# Side-chain substitutions in a minibinder against a DUF192 protein

The target was a DUF192 domain-containing protein from Planctomycetota.

Target sequence: MKLPAAFALAAMLAFASLTAGCETQDPPPPGFERVRINGESFDLELAIDHPSREEGLKGRENIPADQGMLFVFPDVDKRSFWMHNCLAPIDIIYLDPTGRVTATHQMKVELKQDGEAEAAYQRRLTRYGSKFAAKYVIELKGGRLEDLDVQEGQEIKLDHERLKALAK

Starting binder, 65 residues: NRIVDDDGEGAGGGTPRDRLINAMWSALNERIFELQKRVEADPNDEEAKAAISAKRKAQDFLMKA

A model of the two together, with the target as the first chain:
């Protein structure tokens, strides 16, 4: 009798899809941290040492809408970021040691002009500050803050102990 | 260079008032972090949850100051 078999197969697939939607997703790639922000999931590339934090998303022309970078510092201090040699708009979220948002910015592209001295370029770059001492920074594709409606003072859940152990 | 290296530590900025507000924020965070460990160990620790909520409200005040 085909109907019971077809019904059972459809029910199993539908049930498995509903229950396994989160459980059958691939883990994030090595060197990424999966973070949920306001109901959306992001695979954030980890920047856990000085060279990777300094490089950041420099030179990236395209940042996937569900990816970005999670900076993890070994210390807690007020921080300032800029768009030095960044080719695409980037949205930034500063987090204190408890995962609370201290500041957000929609950072604009600011490219070095032909013939401009490097020192002059760096002097004119906008500084985007954390307002309070931060331990973490999230960088996303430009425009994502508008979509997500991230609020100063909200908490973003992180695995603080695991991330603390990774930071160099 | 993604990080502005104005002295390598982010030190020195702000007025005495700004430094005090930031120190108060950081002190609240140290206590919140300890209380969050209590809640992770015991999700029914209502005293720890209430203490976190009170300290978050204090931080809300500092954020608007």
């Amino acid at each position: 009798m085909k109907l019971p078999a077809a019904f059972a197969l459809a029910a199993m697939l539908a049930f498995a899809s509903l229950t396994a939607g989160c459980e059958t997703q691939d883990p994030p790639p090595p060197g990424f941290e999966r973070v949920r922000i306001n109901g959306e999931s992001f695979d954030l590339e980890l920047a856990i040492d000085h060279p990777s934090r300094e490089e950041g998303l420099k030179g990236r022309e395209n940042i996937p809408a569900d990816q970005g970078m999670l900076f993890v510092f070994p210390d807690v201090d007020k921080r300032s970021f800029w768009m030095h040699n960044c080719l695409a708009p980037i949205d930034i979220i500063y987090l204190d040691p408890t995962g609370r948002v201290t500041a957000t910015h929609q950072m604009k592209v600011e490219l070095k002009q032909d013939g401009e001295a490097e020192a002059a370029y760096q002097r004119r770059l906008t500084r985007y500050g954390s307002k309070f001492a931060a331990k973490y920074v999230i960088e996303l594709k430009g425009g994502r803050l508008e979509d997500l409606d991230v609020q100063e003072g909200q908490e973003i859940k992180l695995d603080h102990e695991r991330l603390k152990a990774l930071a160099k | 260079n993604r990080i502005v290296d104005d002295d390598g530590e982010g030190a020195g900025g702000g007025t005495p008032r700004d430094r005090l507000i930031n120190a108060m924020w950081s002190a609240l965070n140290e206590r919140i972090f300890e209380l969050q460990k209590r809640v992770e160990a015991d999700p029914n620790d209502e005293e720890a949850k209430a203490a976190i909520s009170a300290k978050r409200k204090a931080q809300d005040f500092l954020m608007k100051a």

The binder met the target in two places. Its N-terminal loop lay along target S80 to W82, near the aromatic rings of F73 and F81. Its two helices covered a patch where target D96, T98, R100 and E155 offered polar partners and F132 offered a nonpolar surface. All structures and outcomes described here came from a structure prediction model, and binding was never measured.

Each round made its substitutions in the running best, which was initially the starting design.

## Round 1: N29H/R56T

Binder N29, in helix 1, hydrogen-bonded to target D96 and touched T98. Binder R56, in helix 2, hydrogen-bonded to target T98 and R100 and formed a salt bridge with E155.

The variant was less likely to bind, by the model, and was dropped. It could not be placed reliably on the target. A histidine ring may have crowded target D96, or threonine may have fitted poorly, but the two effects could not be separated.

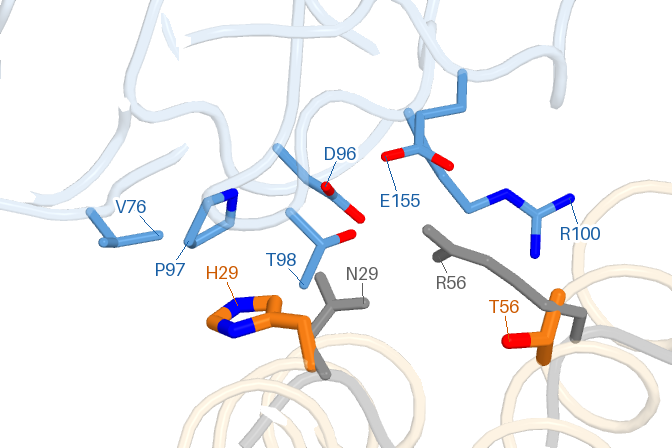
N29H/R56T near target D96, T98, R100 and E155, with old side chains gray, new ones orange and target residues blue. In every panel, a dashed line is a polar contact in that particular model; a bond that most other predictions lack is treated as absent in the text.

## Round 2: Q59Y/D60Q

Both of these helix 2 residues engaged target R100, Q59 through a hydrogen bond and D60 through a salt bridge.

The model made binding far less likely, and the starting design stayed. No dependable pose emerged. Introducing a bulky ring while removing a negative charge may have left the target arginine without suitable partners.

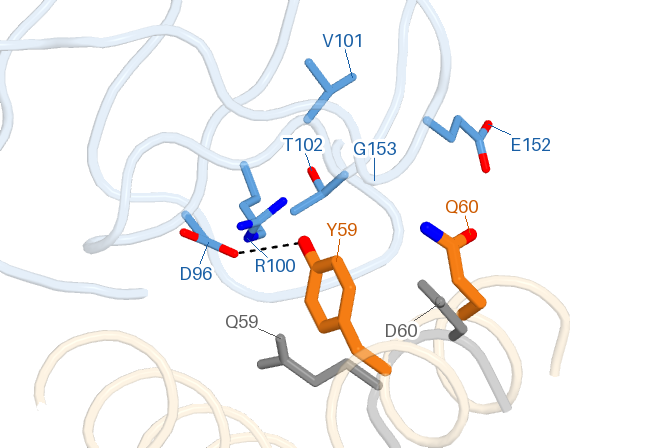
Q59Y/D60Q beside target R100, T102 and E152.

## Round 3: R2I/A41E

Binder R2, in the N-terminal loop, formed a salt bridge with target E139, paired with the W82 backbone and touched G56, F81 and C86. Binder A41, in helix 1, had no lasting contact.

The predicted chance of binding hardly moved, and neither substitution was kept. Isoleucine lay against target R53, F73 and F81 and paired with the R53 backbone, while the glutamate found no steady partner. Nonpolar packing may have offset the lost salt bridge.

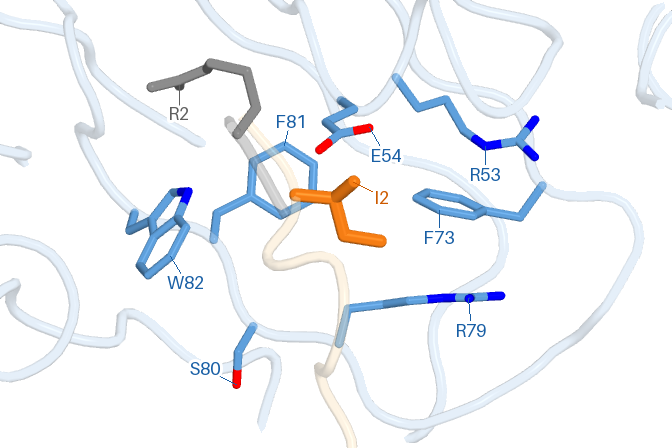
R2I among target R53, F73, F81 and W82.

## Round 4: Q36S/M63F

Binder Q36, in helix 1, only grazed target T98 and E155. Binder M63, near the end of helix 2, rested on target E152 and G153 and bonded through its backbone to K131.

This variant was about as likely to bind, by the model, and was set aside. Serine made no stable contact. Phenylalanine kept methionine's partners and added packing against target T102, K131 and F132, suggesting room for a large nonpolar group but no clear reward.

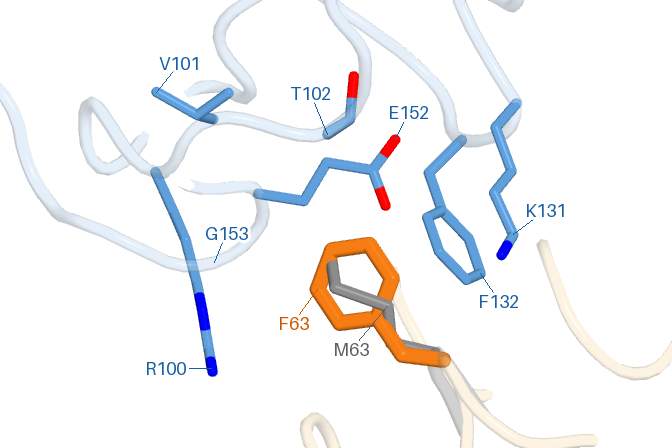
M63F beside target T102, K131, F132 and E152.

## Round 5: R2Q/V4N

In the binder's loop, R2 held the salt bridge to target E139. Binder V4 paired with the target S80 backbone and packed against S80, F81, W82 and R127.

The model saw little difference in the likelihood of binding, so the running best stood. Glutamine settled against target R53, F73 and F81, and asparagine merely brushed E54. The loop apparently had more than one acceptable arrangement.

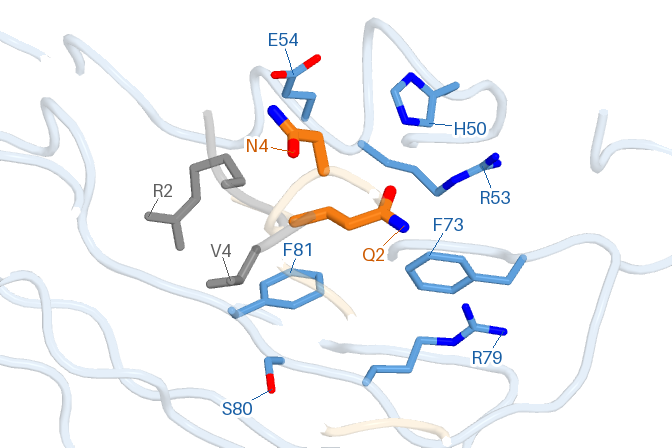
R2Q/V4N near target R53, E54, F73 and F81.

## Round 6: R2A/Q36R

Binder R2 reached target E139 and paired with the W82 backbone, whereas binder Q36 scarcely reached target T98 and E155.

The pair was more likely to bind, by the model, and became the running best. Alanine touched target R53 and F81 and paired with the R53 backbone. Binder R36 formed a salt bridge with target E155. A long, positive side chain reaching that carboxylate is a plausible source of the gain, although Q36R was not tested alone.

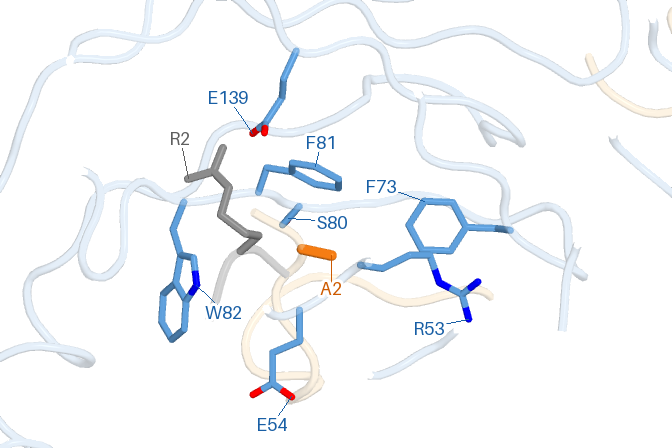
R2A near target R53, F81, W82 and E139.

## Round 7: N29S

Binder N29 hydrogen-bonded to target D96 and leaned on T98.

With serine there, the design was far more likely to bind, by the model, and the substitution was carried forward. The bond to target D96 survived. Farther along helix 1, binder I32 regained the packing on target T98 lost in round 6, binder R36 bonded to the T98 backbone, and binder K37 formed a salt bridge with target E161. The shorter side chain probably let the helix seat better while still satisfying the aspartate.

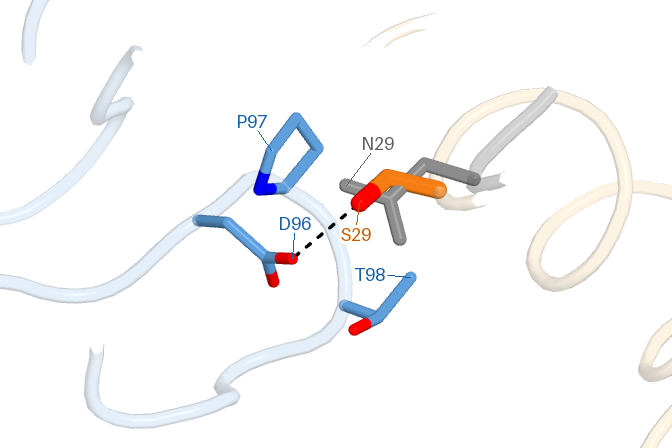
N29S facing target D96, P97 and T98.

## Round 8: A2T/M63E

Binder A2 touched target R53 and F81, and binder M63 lay on target F132, E152 and G153.

Binding became far less likely in the model, and both substitutions were discarded. Threonine kept only target F81. Glutamate formed a salt bridge with target R100 but sat near the negative E152, and binder R56 and Q59 lost their hydrogen bonds to R100. Repulsion and a disturbed network may have outweighed the new bridge, though threonine could also have contributed.

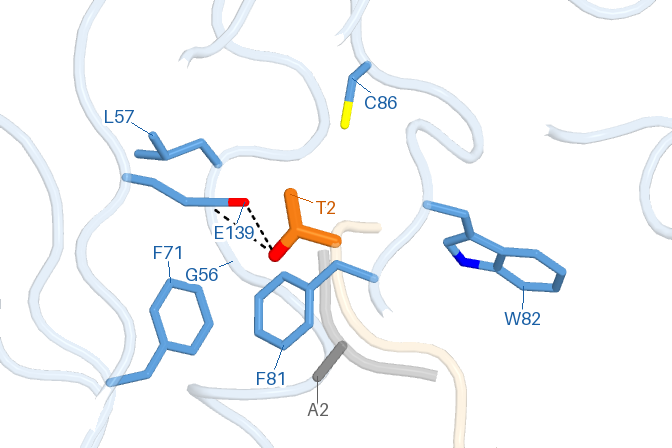
A2T near target F81, W82 and E139, with the old binder laid onto the new pose.

## Round 9: I21L/F33L

In helix 1, binder I21 packed against target F132, and binder F33 against target H160.

The model judged the double leucine variant more likely to bind, making it the running best. Binder L21 only skimmed target F132, while binder L33 packed on target P97 and T98. Binder R36 also came to rest on T98, and binder K37 lost its salt bridge. Leucine at 33 may have fitted this target loop better than a ring did, but neither substitution was isolated.

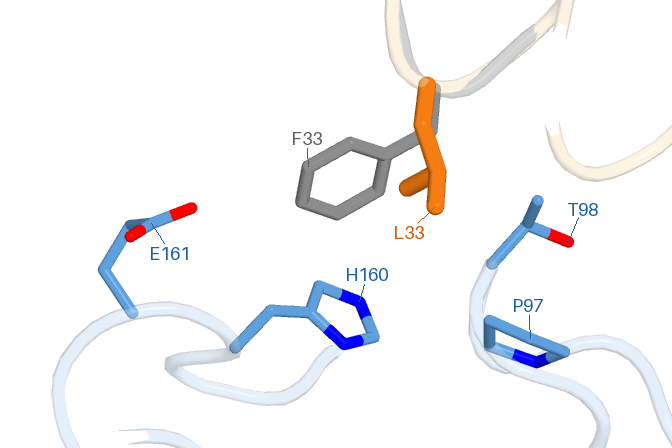
F33L with target P97, T98, H160 and E161.

## Round 10: A2R

Binder A2, which paired with the target R53 backbone and touched F81, was changed back to arginine.

The design was no more or less likely to bind, by the model, and alanine stayed. Arginine recovered the salt bridge to target E139 and paired with the backbones of E54 and W82. This suggested that the gain in round 6 owed more to Q36R.

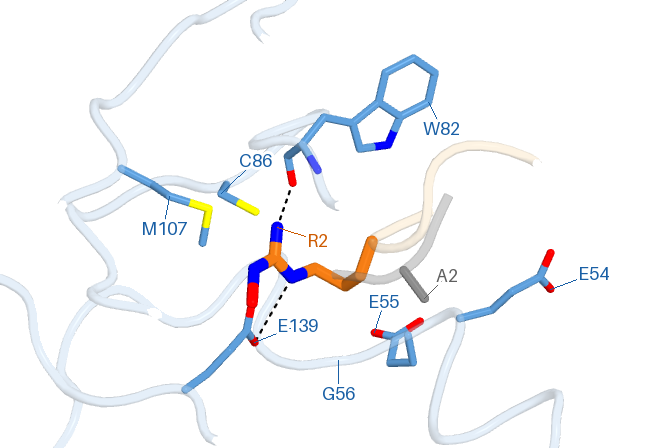
A2R among target E54, W82, C86 and E139.

## Round 11: N1I/L33P

Binder N1 touched target K58 and hydrogen-bonded to W82, H84 and E139. Binder L33 covered target P97 and T98.

The predicted likelihood of binding fell, and the variant was rejected. Isoleucine kept the backbone bonds to target W82 and E139 but lacked asparagine's side-chain bonds. Proline touched only target T98, on which binder R36 no longer packed. Having no amide hydrogen, proline may have distorted helix 1, although its share of the loss was uncertain.

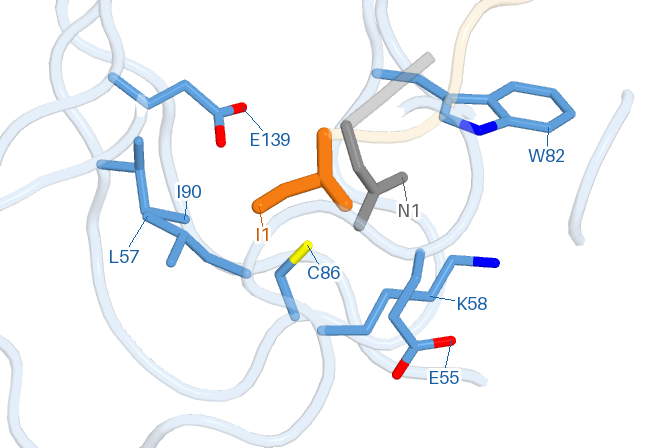
N1I beside target K58, W82 and E139.

## Round 12: A2I

The methyl group of binder A2 lay by target R53 and F81.

Isoleucine left the modelled chance of binding essentially unchanged and was not adopted. It reached target F73 as well, but lost the backbone bond to R53. The extra nonpolar surface seemed to bring no net benefit.

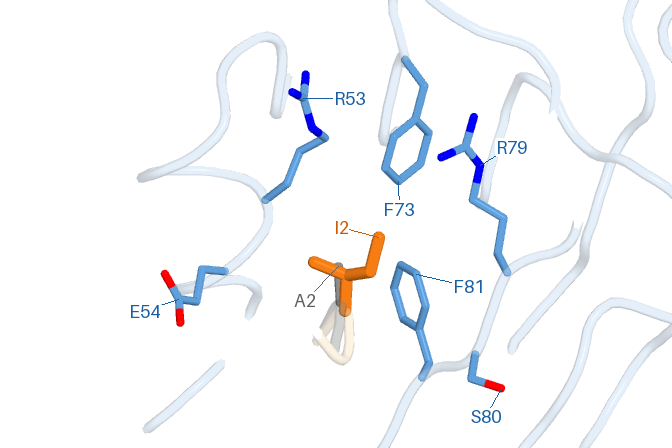
A2I against target R53, F73 and F81.

## Round 13: N1A/A11S

Binder N1 hydrogen-bonded to target W82, H84 and E139. Binder A11, later in the loop, lightly touched target D77.

By the model, binding was about equally likely, and the running best remained. Alanine packed on target F81 and M107 and kept the E139 bond, while serine hydrogen-bonded to D77. Backbone pairing with target W82 and S80 passed to binder A2 and V4, so the loop apparently slid by one residue at little cost.

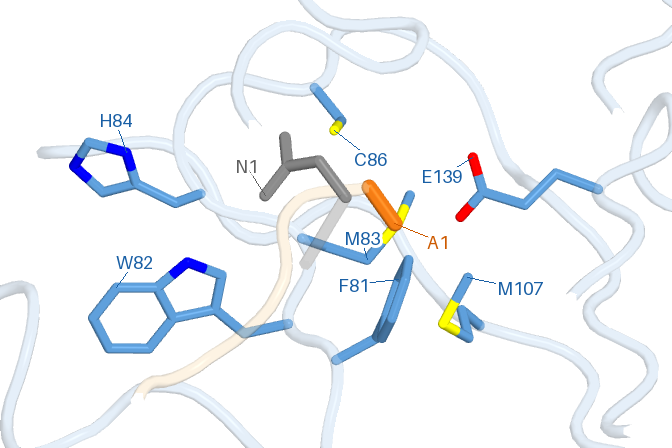
N1A near target F81, W82, M107 and E139.

## Round 14: A2L

Leucine replaced binder A2, beside target R53 and F81.

The variant was roughly as likely to bind in the model, and alanine was retained. Leucine kept the backbone bond to target R53 and added contact with F73. Since even both together brought no gain, packing here probably did not limit the design.

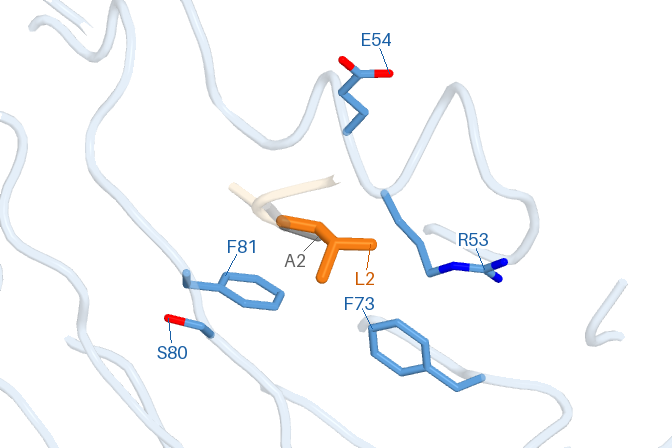
A2L against target R53, F73 and F81.

## Round 15: N1K/M63S

Binder N1 bonded to target W82, H84 and E139. Binder M63 packed on target T102, F132 and E152, with a backbone bond to K131.

The model rated the pair less likely to bind, and it was not kept. Lysine formed a salt bridge with target E54, but binder A2 and I3 lost their backbone pairing. Serine retained only the bond to target K131. The loss of methionine's packing was a likely cause, with the shifted loop a possible second.

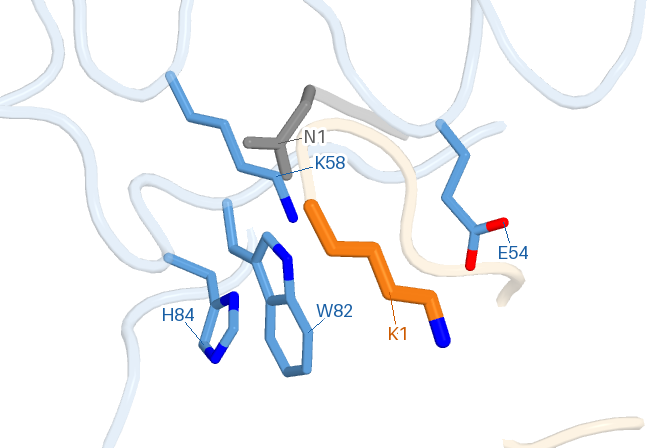
N1K near target E54, K58, W82 and H84, with the old binder laid onto the new pose.

## Round 16: W25N/I32L

Binder W25, in helix 1, hydrogen-bonded to target D96 and packed against R100, T102 and F132. Binder I32 touched target T98.

This design was far less likely to bind, by the model, and was discarded. Leucine still touched target T98, whereas asparagine kept only F132. The contacts pointed to the missing indole, which supplied both a broad surface and a hydrogen-bond donor, though W25N was not tried alone.

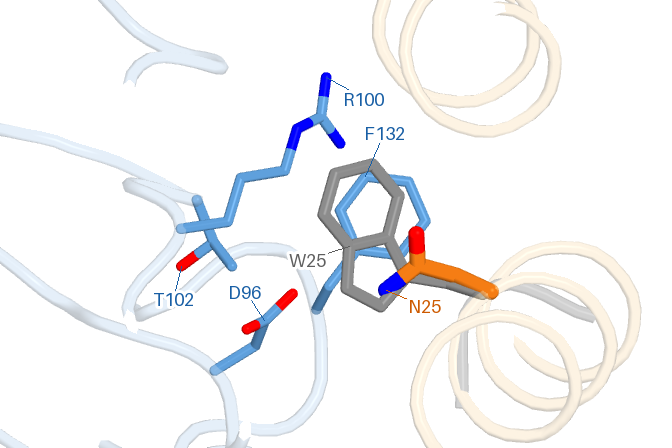
W25N among target D96, R100, T102 and F132.

## Round 17: N1G/I3D

Binder N1 bonded to target W82, H84 and E139. Binder I3 paired with the target S80 backbone and packed on S80, F81, W82 and R127.

The predicted likelihood of binding held level, and the running best was unchanged. Glycine bonded to target L57 and E139, and aspartate moved against R53, F73 and F81. Binder V4 took over the contacts with target S80 and W82, which may have compensated.

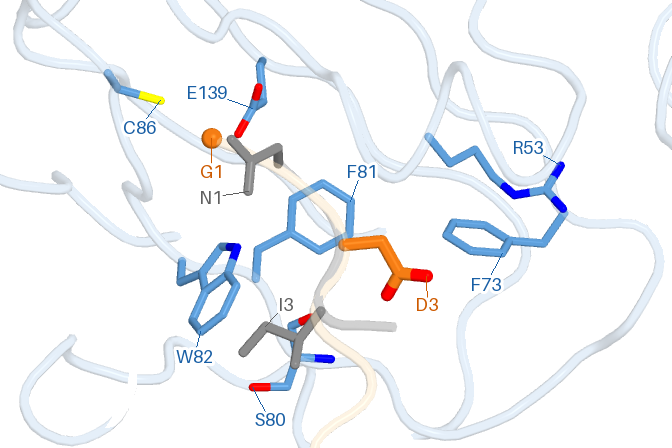
N1G/I3D near target R53, F73, F81 and E139.

## Round 18: N1H/R56E

Binder N1 touched target K58 alongside its hydrogen bonds. Binder R56 formed a salt bridge with target E155 and a backbone bond to the similarly charged R100.

The model found binding about as likely as before, and neither substitution was carried forward. Histidine kept target K58 and the W82 backbone pairing. Glutamate kept the bond to target R100 and packed against it, but lay near E155. Between oppositely charged neighbors, either charge probably met both attraction and repulsion.

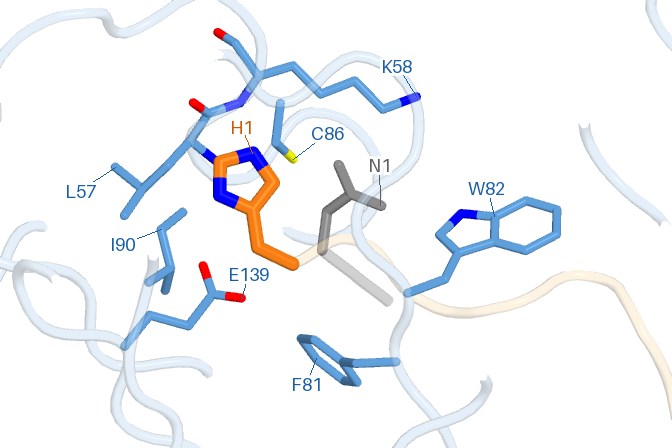
N1H beside target K58, W82 and E139.

## Round 19: K37T/D60T

Binder K37 had no persistent contact at this stage, while binder D60 formed a salt bridge with target R100.

The threonines made no appreciable difference to the modelled chance of binding and were not kept. Binder T37 stayed free, and binder T60 hydrogen-bonded to target R100. A neutral polar partner apparently sufficed at position 60.

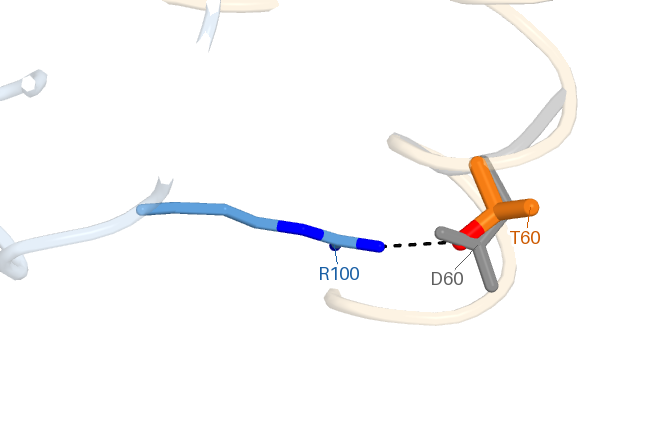
D60T beside target R100.

## The overall best: R2A/I21L/N29S/F33L/Q36R

The design from round 9 was the overall best, and by the model it was far more likely to bind than the start.

Final sequence: NAIVDDDGEGAGGGTPRDRLLNAMWSALSERILELRKRVEADPNDEEAKAAISAKRKAQDFLMKA

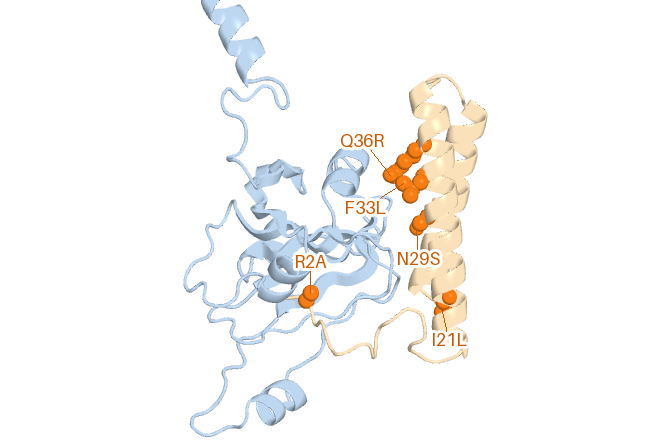
The final complex, with the target pale blue, the binder pale orange and side chains that differ from the start as orange spheres.

## What the target wants from a binder

The predictions favored helix 1 seated against target D96, P97 and T98. The clearest preference was for a small hydrogen-bond donor, serine, at binder position 29. Paired substitutions supported tryptophan at 25, spanning target D96 and F132, leucine at 33 against the target loop, and arginine at 36 reaching target E155.

On helix 2, the model favored polar partners for target R100, with glutamine at binder position 59 and aspartate or threonine at 60. Position 63 suited a large nonpolar residue, methionine or phenylalanine, while 56 accepted either charge. The binder's N-terminal loop tolerated many side chains by rearranging, and extra contacts there brought no clear predicted gain.

The predictions argued against histidine at binder position 29, proline at 33, a small polar replacement for W25, glutamate or serine at 63, and Q59Y/D60Q. Each of these warnings came from a double substitution, so the blame on any single residue remains an inference.